User: The target is a DUF982 domain-containing protein from Hyphomicrobiales.

Target sequence: MGDRMFDQPVLVINGQFIQELGCLEDAFDFLHDWPRERRGPIFETAFRACQRAYDGQVSLSVARDAVAGFARSVKILQEPLAPLPWMGGMNSGRGGIAA

Starting nanobody, numbered sequentially along the chain: EVQLVESGGGLVKPGGSLRLSCAASGMKISIFFMAWFRQAPGKEREFVSKIDVDGDTEYADSVKGRFTISRDNAKNSLYLQMNSLRAEDTAVYYCARGYLSDDEGAYIWGQGTLVTVSS

A model of the two together, with the target as the first chain:
Amino acid sequence: MGDRMFDQPVLVINGQFIQELGCLEDAFDFLHDWPRERRGPIFETAFRACQRAYDGQVSLSVARDAVAGFARSVKILQEPLAPLPWMGGMNSGRGGIAA
Amino acid sequence: EVQLVESGGGLVKPGGSLRLSCAASGMKISIFFMAWFRQAPGKEREFVSKIDVDGDTEYADSVKGRFTISRDNAKNSLYLQMNSLRAEDTAVYYCARGYLSDDEGAYIWGQGTLVTVSS
């Protein structure tokens, strides 16, 4: 259950620190904690993408990107630093850069 | 290998109560829309109750006030408490899982448990 790892974590701003969403379980925990009254269509799209990835119907990358899109839409996505040279042509593996 | 297994059905007199359980395996129910449906002999399967990922519930008019849906995420189980049972509640009851919105149409179903309400 808890080992559905993203190739690249989603980094979200949580107060004064950065929260790392490194796997599908982290993504569900993050989304479940989001206030119900602030859930809109972008939230629902991200949640559904995670559910479909959990079922194996879409890739983990699709779910990761949907969660990042949601985080961006509510202005809490921490953008990574400039891409490292070894990451420029490939999106496999974890990014590994903390804020 | 995702499975939903219902239990708790049986024979009960009108006015009685039963508690149905649905044990899920191969999946975590807390991240899905969960529902109960029923099918009486010779009739189409009909909606009974649903509980969304936030715990918000909805009931068919015919069971409102008598049935209560709940879930226990720690036991990965869904429940239906049925009180004040009537003969028209006689049916095979099915546990179902859906996505965040039930308009996606992708239910996974249990095999059903028979409830008979008879004098």
């Amino acid at each position: 259950m808890g080992d559905r790892m993203f190739d690249q974590p989603v980094l979200v701003i949580n107060g004064q620190f950065i929260q790392e969403l490194g796997c599908l379980e982290d993504a569900f925990d993050f989304l479940h904690d989001w206030p119900r009254e602030r859930r809109g269509p972008i939230f629902e799209t991200a949640f559904r993408a995670c559910q479909r990835a959990y079922d194996g119907q879409v890739s983990l990358s699709v779910a990761r990107d949907a969660v990042a899109g949601f985080a961006r839409s509510v202005k809490i996505l921490q953008e990574p630093l400039a891409p490292l040279p070894w990451m420029g042509g490939m999106n496999s593996g974890r990014g590994g850069i903390a804020a | 290998e995702v499975q939903l297994v219902e239990s708790g059905g049986g024979l009960v007199k009108p006015g009685g109560s039963l508690r149905l359980s649905c044990a899920a395996s191969g999946m975590k129910i807390s991240i899905f829309f969960m529902a109960w449906f029923r099918q009486a002999p010779g009739k189409e399967r009909e909606f009974v109750s649903k509980i969304d990922v936030d715990g918000d519930t909805e009931y068919a008019d015919s069971v409102k006030g008598r049935f209560t849906i709940s879930r226990d995420n720690a036991k990965n189980s869904l429940y239906l408490q049925m009180n004040s049972l009537r003969a028209e509640d006689t049916a095979v009851y099915y546990c179902a899982r859906g996505y965040l919105s039930d308009d996606e149409g992708a239910y996974i179903w249990g095999q059903g448990t028979l409830v008979t309400v008879s004098s």

Model: All structures and binding outcomes here are computational predictions, and none has been measured.

User: The first round is F32S+L100R. The binder's F32, in CDR1, rests against target Q51 and Y54. Its L100, in CDR3, touches target E44 and F47 and has a backbone hydrogen bond to Q51. Gain, loss, or no real change in binding?

Model: A large predicted loss. The binder can no longer be placed on the target with confidence, so there are no new contacts to interpret. Both edits replace hydrophobic side chains with polar ones, probably removing useful packing, but this round cannot divide the blame. The starting design remains the template, the best so far.

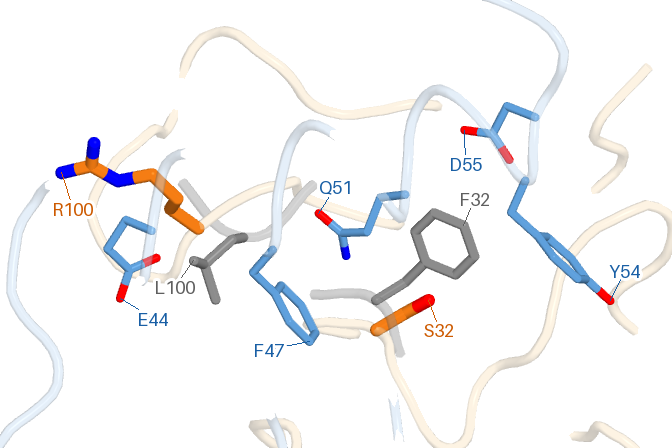
F32S+L100R near target E44, F47, Q51, Y54 and D55, with old side chains gray, new ones orange and target residues blue. Only one of the repeated predictions is pictured each time, with dashes for its possible hydrogen bonds; the text follows the consensus of the predictions, so the two can differ.

User: Is the interaction likely to be reinforced by F32A alone, at the position touching target Q51 and Y54?

Model: No, it is likely undermined, and severely. Again no reliable bound arrangement emerges. Alanine keeps only a methyl group, which suggests that the phenyl ring is needed to seat the binder against this target helix.

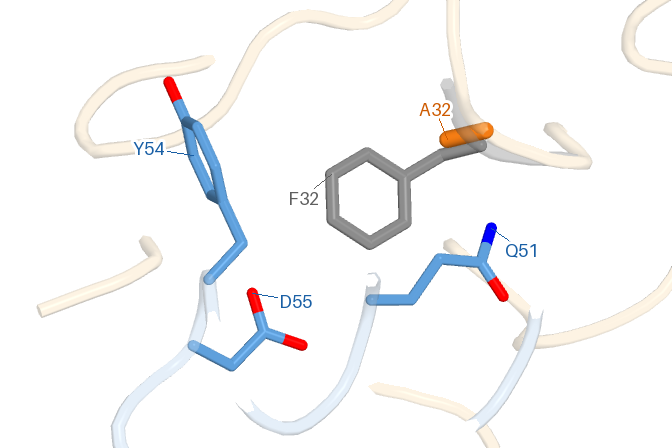
F32A beside target Q51, Y54 and D55.

User: The binder's G26, in CDR1, has no stable contact with the target. Give me a call on G26Y: keep, cut, or indifferent?

Model: Indifferent; predicted binding is flat, and the template keeps its glycine. The tyrosine finds no lasting partner either, so this position seems to lie outside the interface.

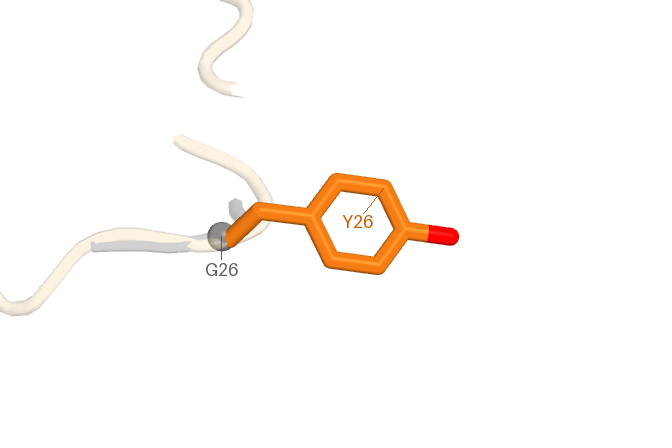
G26Y, with no target residue near enough to draw.

User: In CDR2, the binder's V53 leans on target F47. Is the binder worse than the template after V53I?

Model: No, it is predicted to bind better, and V53I enters the template. I53 still meets F47 and adds a backbone hydrogen bond to target H32, while the binder's D54 loses its backbone bond to target R36. Isoleucine keeps valine's branching and adds one carbon, which may fill the space better and shift the loop a little.

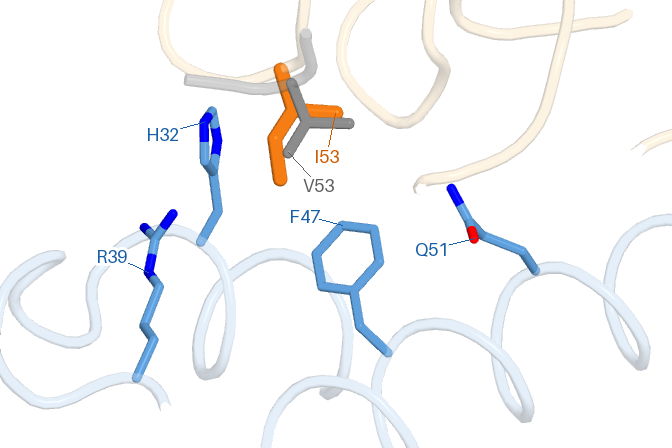
V53I among target H32, R39, F47 and Q51.

User: Back at the binder's F32, which lies against target Q51 and Y54, in which direction does F32Y push binding?

Model: Downward, in the prediction. Y32 retains both contacts and even adds a hydrogen bond to target D55, so the contacts alone don't explain the drop. Possibly, stripping water from the hydroxyl costs more than the new bond repays.

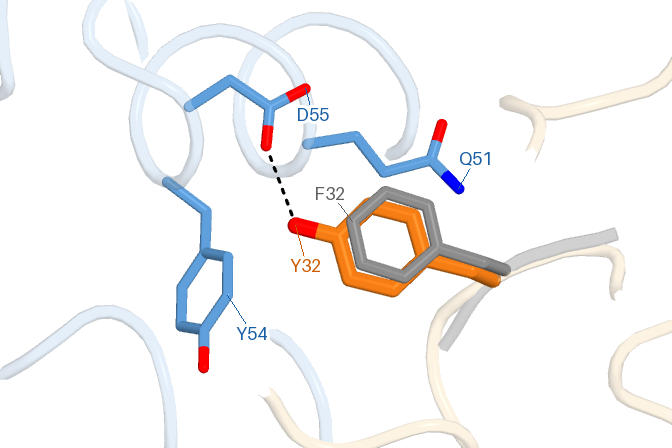
F32Y next to target Q51, Y54 and D55.

User: Say we engineer F32T into the binder, replacing that same ring beside target Q51 and Y54. Gain, loss, or no real change?

Model: A large computed loss, with no dependable placement on the target. Threonine is short and partly polar, and like alanine it probably cannot stand in for a broad, flat ring.

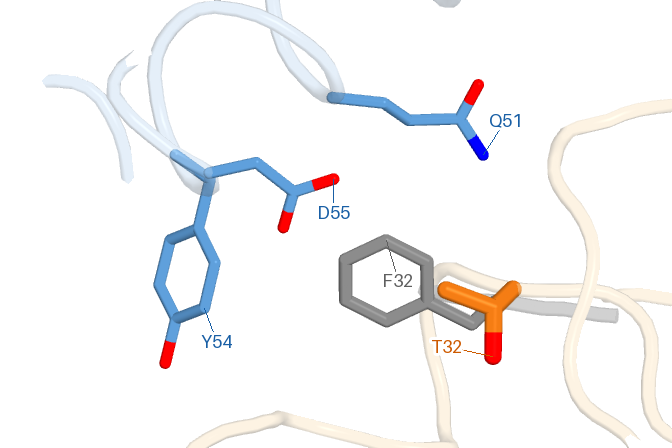
F32T with target Q51, Y54 and D55.

User: Is F32S+L100H likely to reinforce the interaction? In the template, F32 meets target Q51 and Y54, and L100 meets target E44, F47 and Q51.

Model: No, it is expected to undermine it badly. The bound structure is too uncertain to read. Histidine can't be judged separately here, since the other small replacements for F32 suggest that serine alone could cause such a drop.

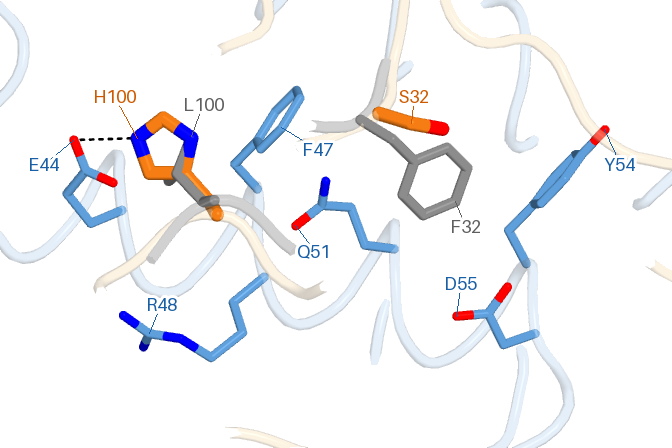
F32S+L100H near target E44, F47, R48, Q51, Y54 and D55.

User: The binder's S101, in CDR3, only grazes target R48. Your call on S101T: keep, cut, or indifferent?

Model: Indifferent; modelled binding is about level, so S101 stays. T101 touches target E44 and hydrogen-bonds to R48, yet neither contact brings a clear benefit. Such polar contacts may merely replace similar ones with water.

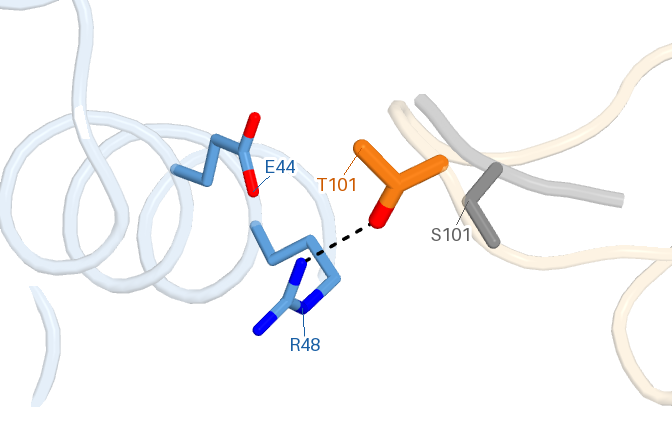
S101T beside target E44 and R48.

User: In CDR1, S30 brushes target H32, while the binder's F32 sits against target Q51 and Y54. Does S30L+F32W make a worse binder than the template?

Model: Yes, it is predicted to bind worse. L30 now presses on target H32, W32 keeps the old ring's partners, and the binder's I31 reaches target F47. However, hydrogen bonds vanish between binder I53 and target H32, and between binder Y99 and target Q57. The added bulk may nudge the binder out of position, though neither edit is isolated.

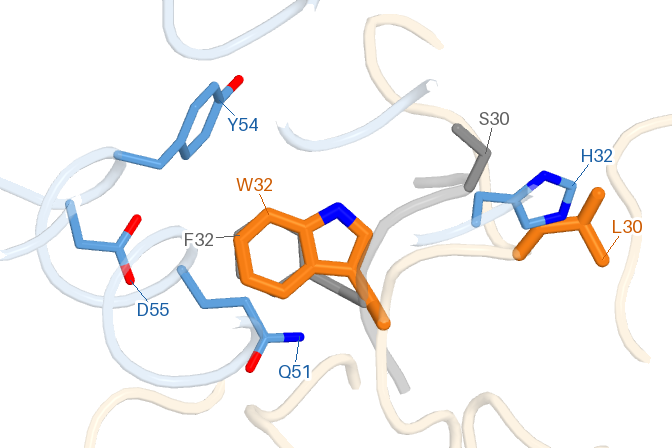
S30L+F32W with target H32, Q51, Y54 and D55.

User: Which way does I53L+D54E push binding? The binder's I53 touches target F47 and has a backbone bond to H32. Its D54 lies against target R36 and forms a salt bridge with R39.

Model: Downward, as computed. E54 keeps both arginine contacts and L53 keeps F47, but the bond to target H32 is gone. Both edits preserve chemical character, so the likelier problem is shape, whether altered branching, extra length or both.

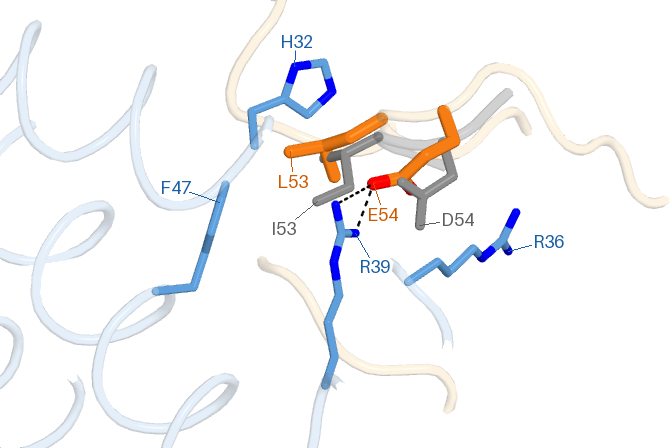
I53L+D54E among target H32, R36, R39 and F47.

User: The binder's I31, in CDR1, nestles against target F28 and Y54, with a backbone hydrogen bond to Q51. Say we introduce I31M. Gain, loss, or no real change?

Model: A predicted loss. M31 holds on to target F28 and Q51 but loses Y54. A compact, branched side chain probably spans the two aromatic rings better than flexible methionine does.

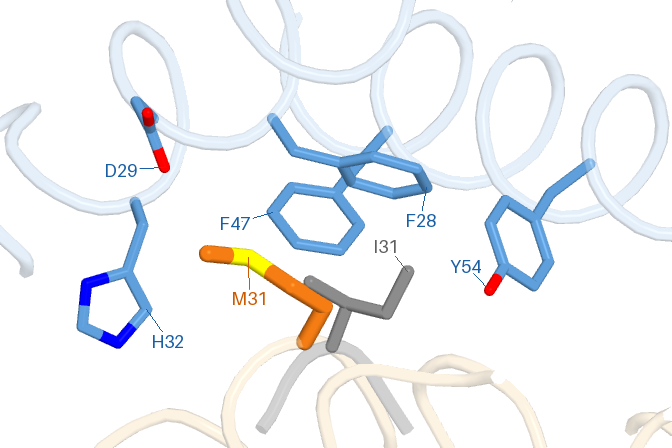
I31M near target F28, D29, H32, F47 and Y54.

User: Is the interaction likely to be reinforced by D54R+S101M? The binder's D54 touches target R36 and pairs with R39, and its S101 just reaches target R48.

Model: No, it is likely undermined. R54 lies against R36 and R39 and makes a backbone hydrogen bond to R36, while M101 rests on R48, but the salt bridge is lost. Placing a positive charge beside two target arginines is a plausible cause, although the methionine may contribute.

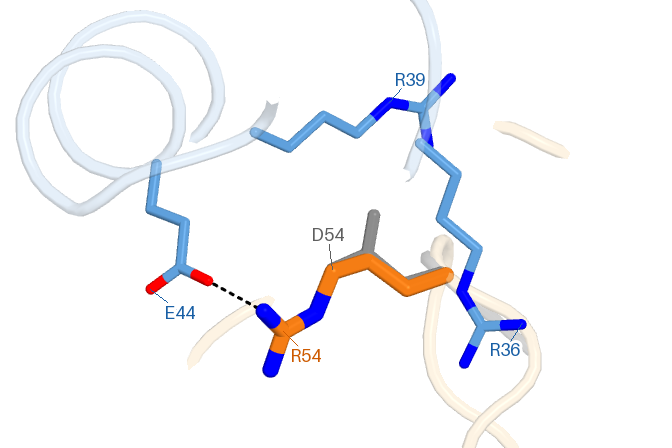
D54R with target R36, R39 and E44, the old binder overlaid on the new pose.

User: The binder's Y99, in CDR3, lies along target Q51, R52 and D55 and hydrogen-bonds to D55 and Q57. Keep, cut, or indifferent on Y99R?

Model: Cut; predicted binding worsens. Arginine could in principle pair with D55, but it makes no lasting target contact. The binder's L100 also trades target E44 for Q51 and R52. This suggests that the tyrosine helps hold CDR3 in position.

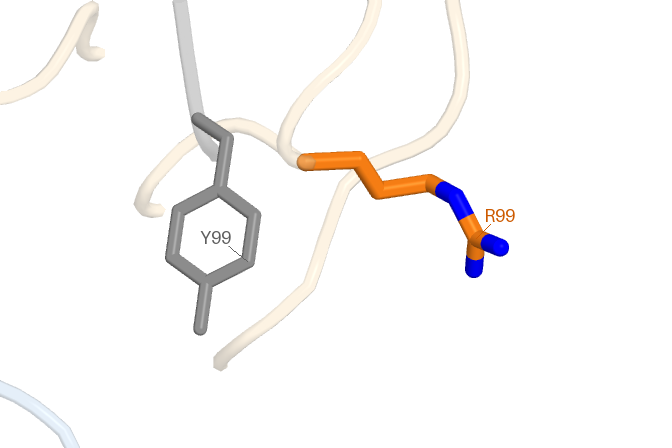
Y99R, with the old binder overlaid on the new pose and no target residue close enough to show.

User: Further along CDR3, E104 touches target R48. Is the binder worse than the template after E104Y?

Model: No, it is expected to bind about the same, and the template is unchanged. Y104 has no consistent target contact, so the glutamate's contact with R48 probably contributes little.

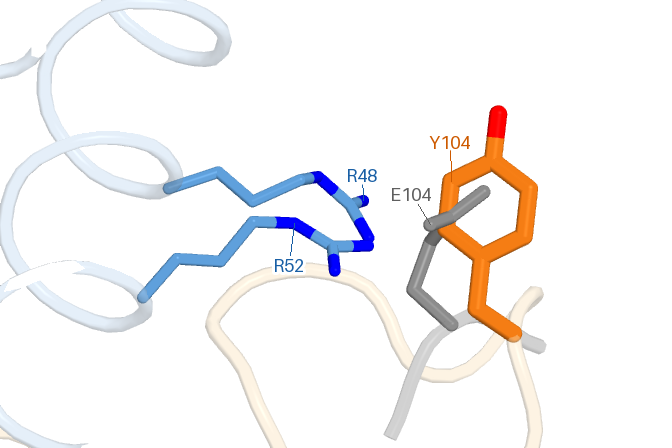
E104Y with target R48 and R52.

User: In which direction does Y99Q push binding? It replaces the binder tyrosine that engages target Q51, R52, D55 and Q57.

Model: Downward, by prediction. Q99 only skims Q51 and D55. Glutamine can form hydrogen bonds, as arginine can, but the site seems to favor a rigid ring that covers the helix and holds a hydroxyl at the appropriate distance.

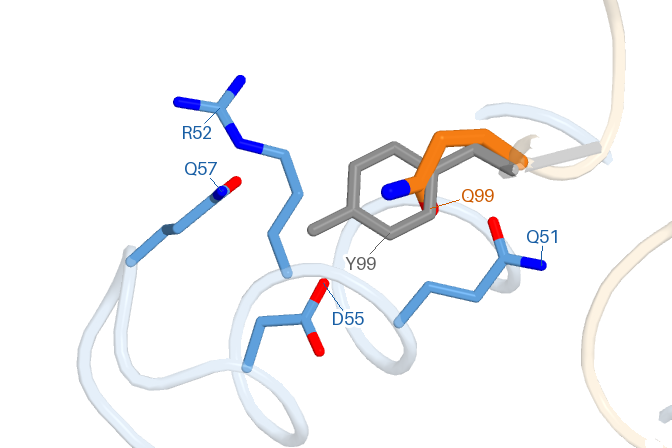
Y99Q beside target Q51, R52, D55 and Q57.

User: Say we make D54E on its own, where the binder's aspartate touches target R36 and forms a salt bridge with R39. Gain, loss, or no real change?

Model: A modelled loss. E54 keeps the salt bridge and touches both arginines, so no missing contact accounts for it. The longer, more flexible side chain may be costlier to hold in place. This edit could therefore explain the drop with I53L+D54E, leaving leucine's own effect unknown.

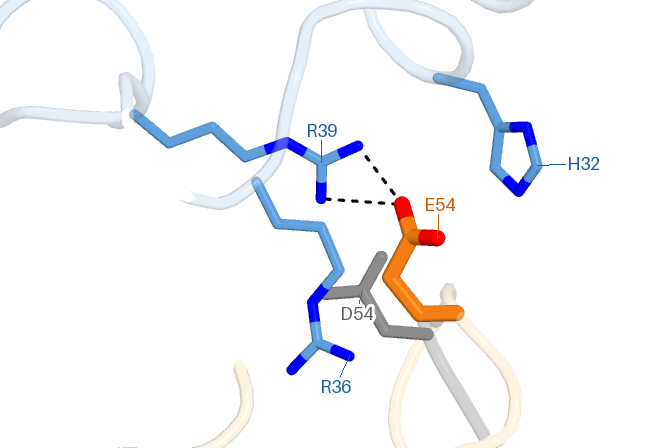
D54E near target H32, R36 and R39.

User: Is I29F+L100Y likely to reinforce the interaction? The binder's I29, in CDR1, has no stable target contact. Its L100 touches target E44 and F47, with a backbone hydrogen bond to Q51.

Model: Yes, the predicted gain is large, and both edits join the template. Y100 keeps leucine's contacts, reaches target F43 and adds a backbone hydrogen bond to R48. F29 still has no steady partner on the target. Nearby, binder K28 now rests on target Y54, and binder I31 exchanges Y54 for target F47. An aromatic ring meeting F43 and F47 is an appealing explanation, but F29 may also reshape CDR1, so the credit belongs to the pair.

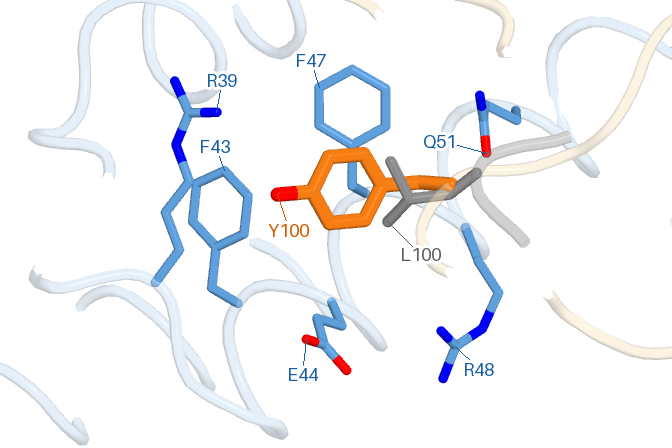
L100Y among target R39, F43, E44, F47, R48 and Q51.

User: The binder's F33, in CDR1, makes no sustained contact with the target. Give me a call on F33E: keep, cut, or indifferent?

Model: Keep; predicted binding improves, and the template takes E33. It makes no sustained contact either, though binder I31 regains target Y54. The effect may be indirect, through the loop's shape or the binder's charge, but the contacts don't settle it.

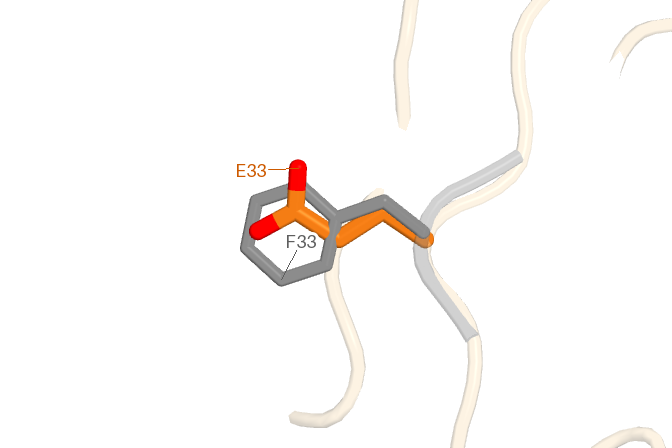
F33E, with no target residue within drawing distance.

User: Which design ranks highest overall, and what does this target want from a binder?

Model: The top variant carries I29F+F33E+V53I+L100Y. It is predicted to bind far better than the starting design, and its interface is modelled with confidence.

Its sequence is: EVQLVESGGGLVKPGGSLRLSCAASGMKFSIFEMAWFRQAPGKEREFVSKIDIDGDTEYADSVKGRFTISRDNAKNSLYLQMNSLRAEDTAVYYCARGYYSDDEGAYIWGQGTLVTVSS

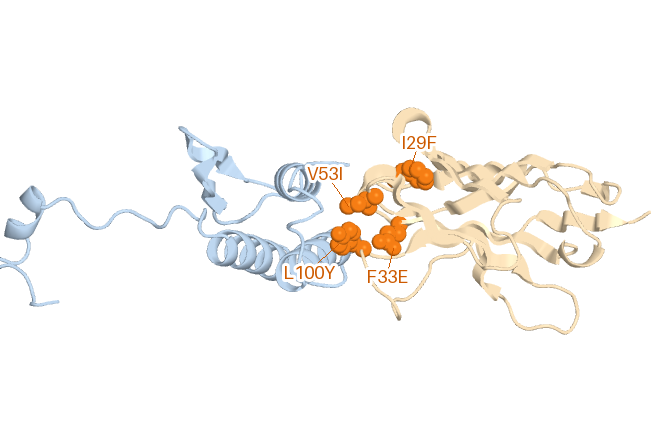
The whole final complex, with the target pale blue, the binder pale orange and side chains that differ from the start as orange spheres.

The predictions favor aromatic and branched hydrophobic side chains against the target's helical surface. In CDR1, that means phenylalanine at 32, against target Q51 and Y54, and isoleucine at 31, against target F28, F47 and Y54. In CDR3, it means tyrosine at 99, lying along target R48, Q51 and R52 and hydrogen-bonding to D55. Tyrosine at 100, against target F43, E44 and F47, is favored together with binder F29. In CDR2, isoleucine at 53 suits target H32 and F47.

Complementary charges surround this core. Binder D54 pairs with target R39, and aspartate is preferred there to glutamate. Binder D56 and R97 pair with target R36 and D55 respectively, though no round tests them. Binder E33 is favored without a steady contact of its own.

The predictions argue most strongly against a small residue at binder position 32. They also disfavor tyrosine there, methionine at 31, and arginine or glutamine at 99. Tryptophan at 32 and arginine at 54 are suspect, but appear only in paired edits. The edits tried at 26, 101 alone and 104 make little difference. On this target, an extra hydrogen bond does not by itself improve predicted binding, and the fit of the side chain appears to matter more.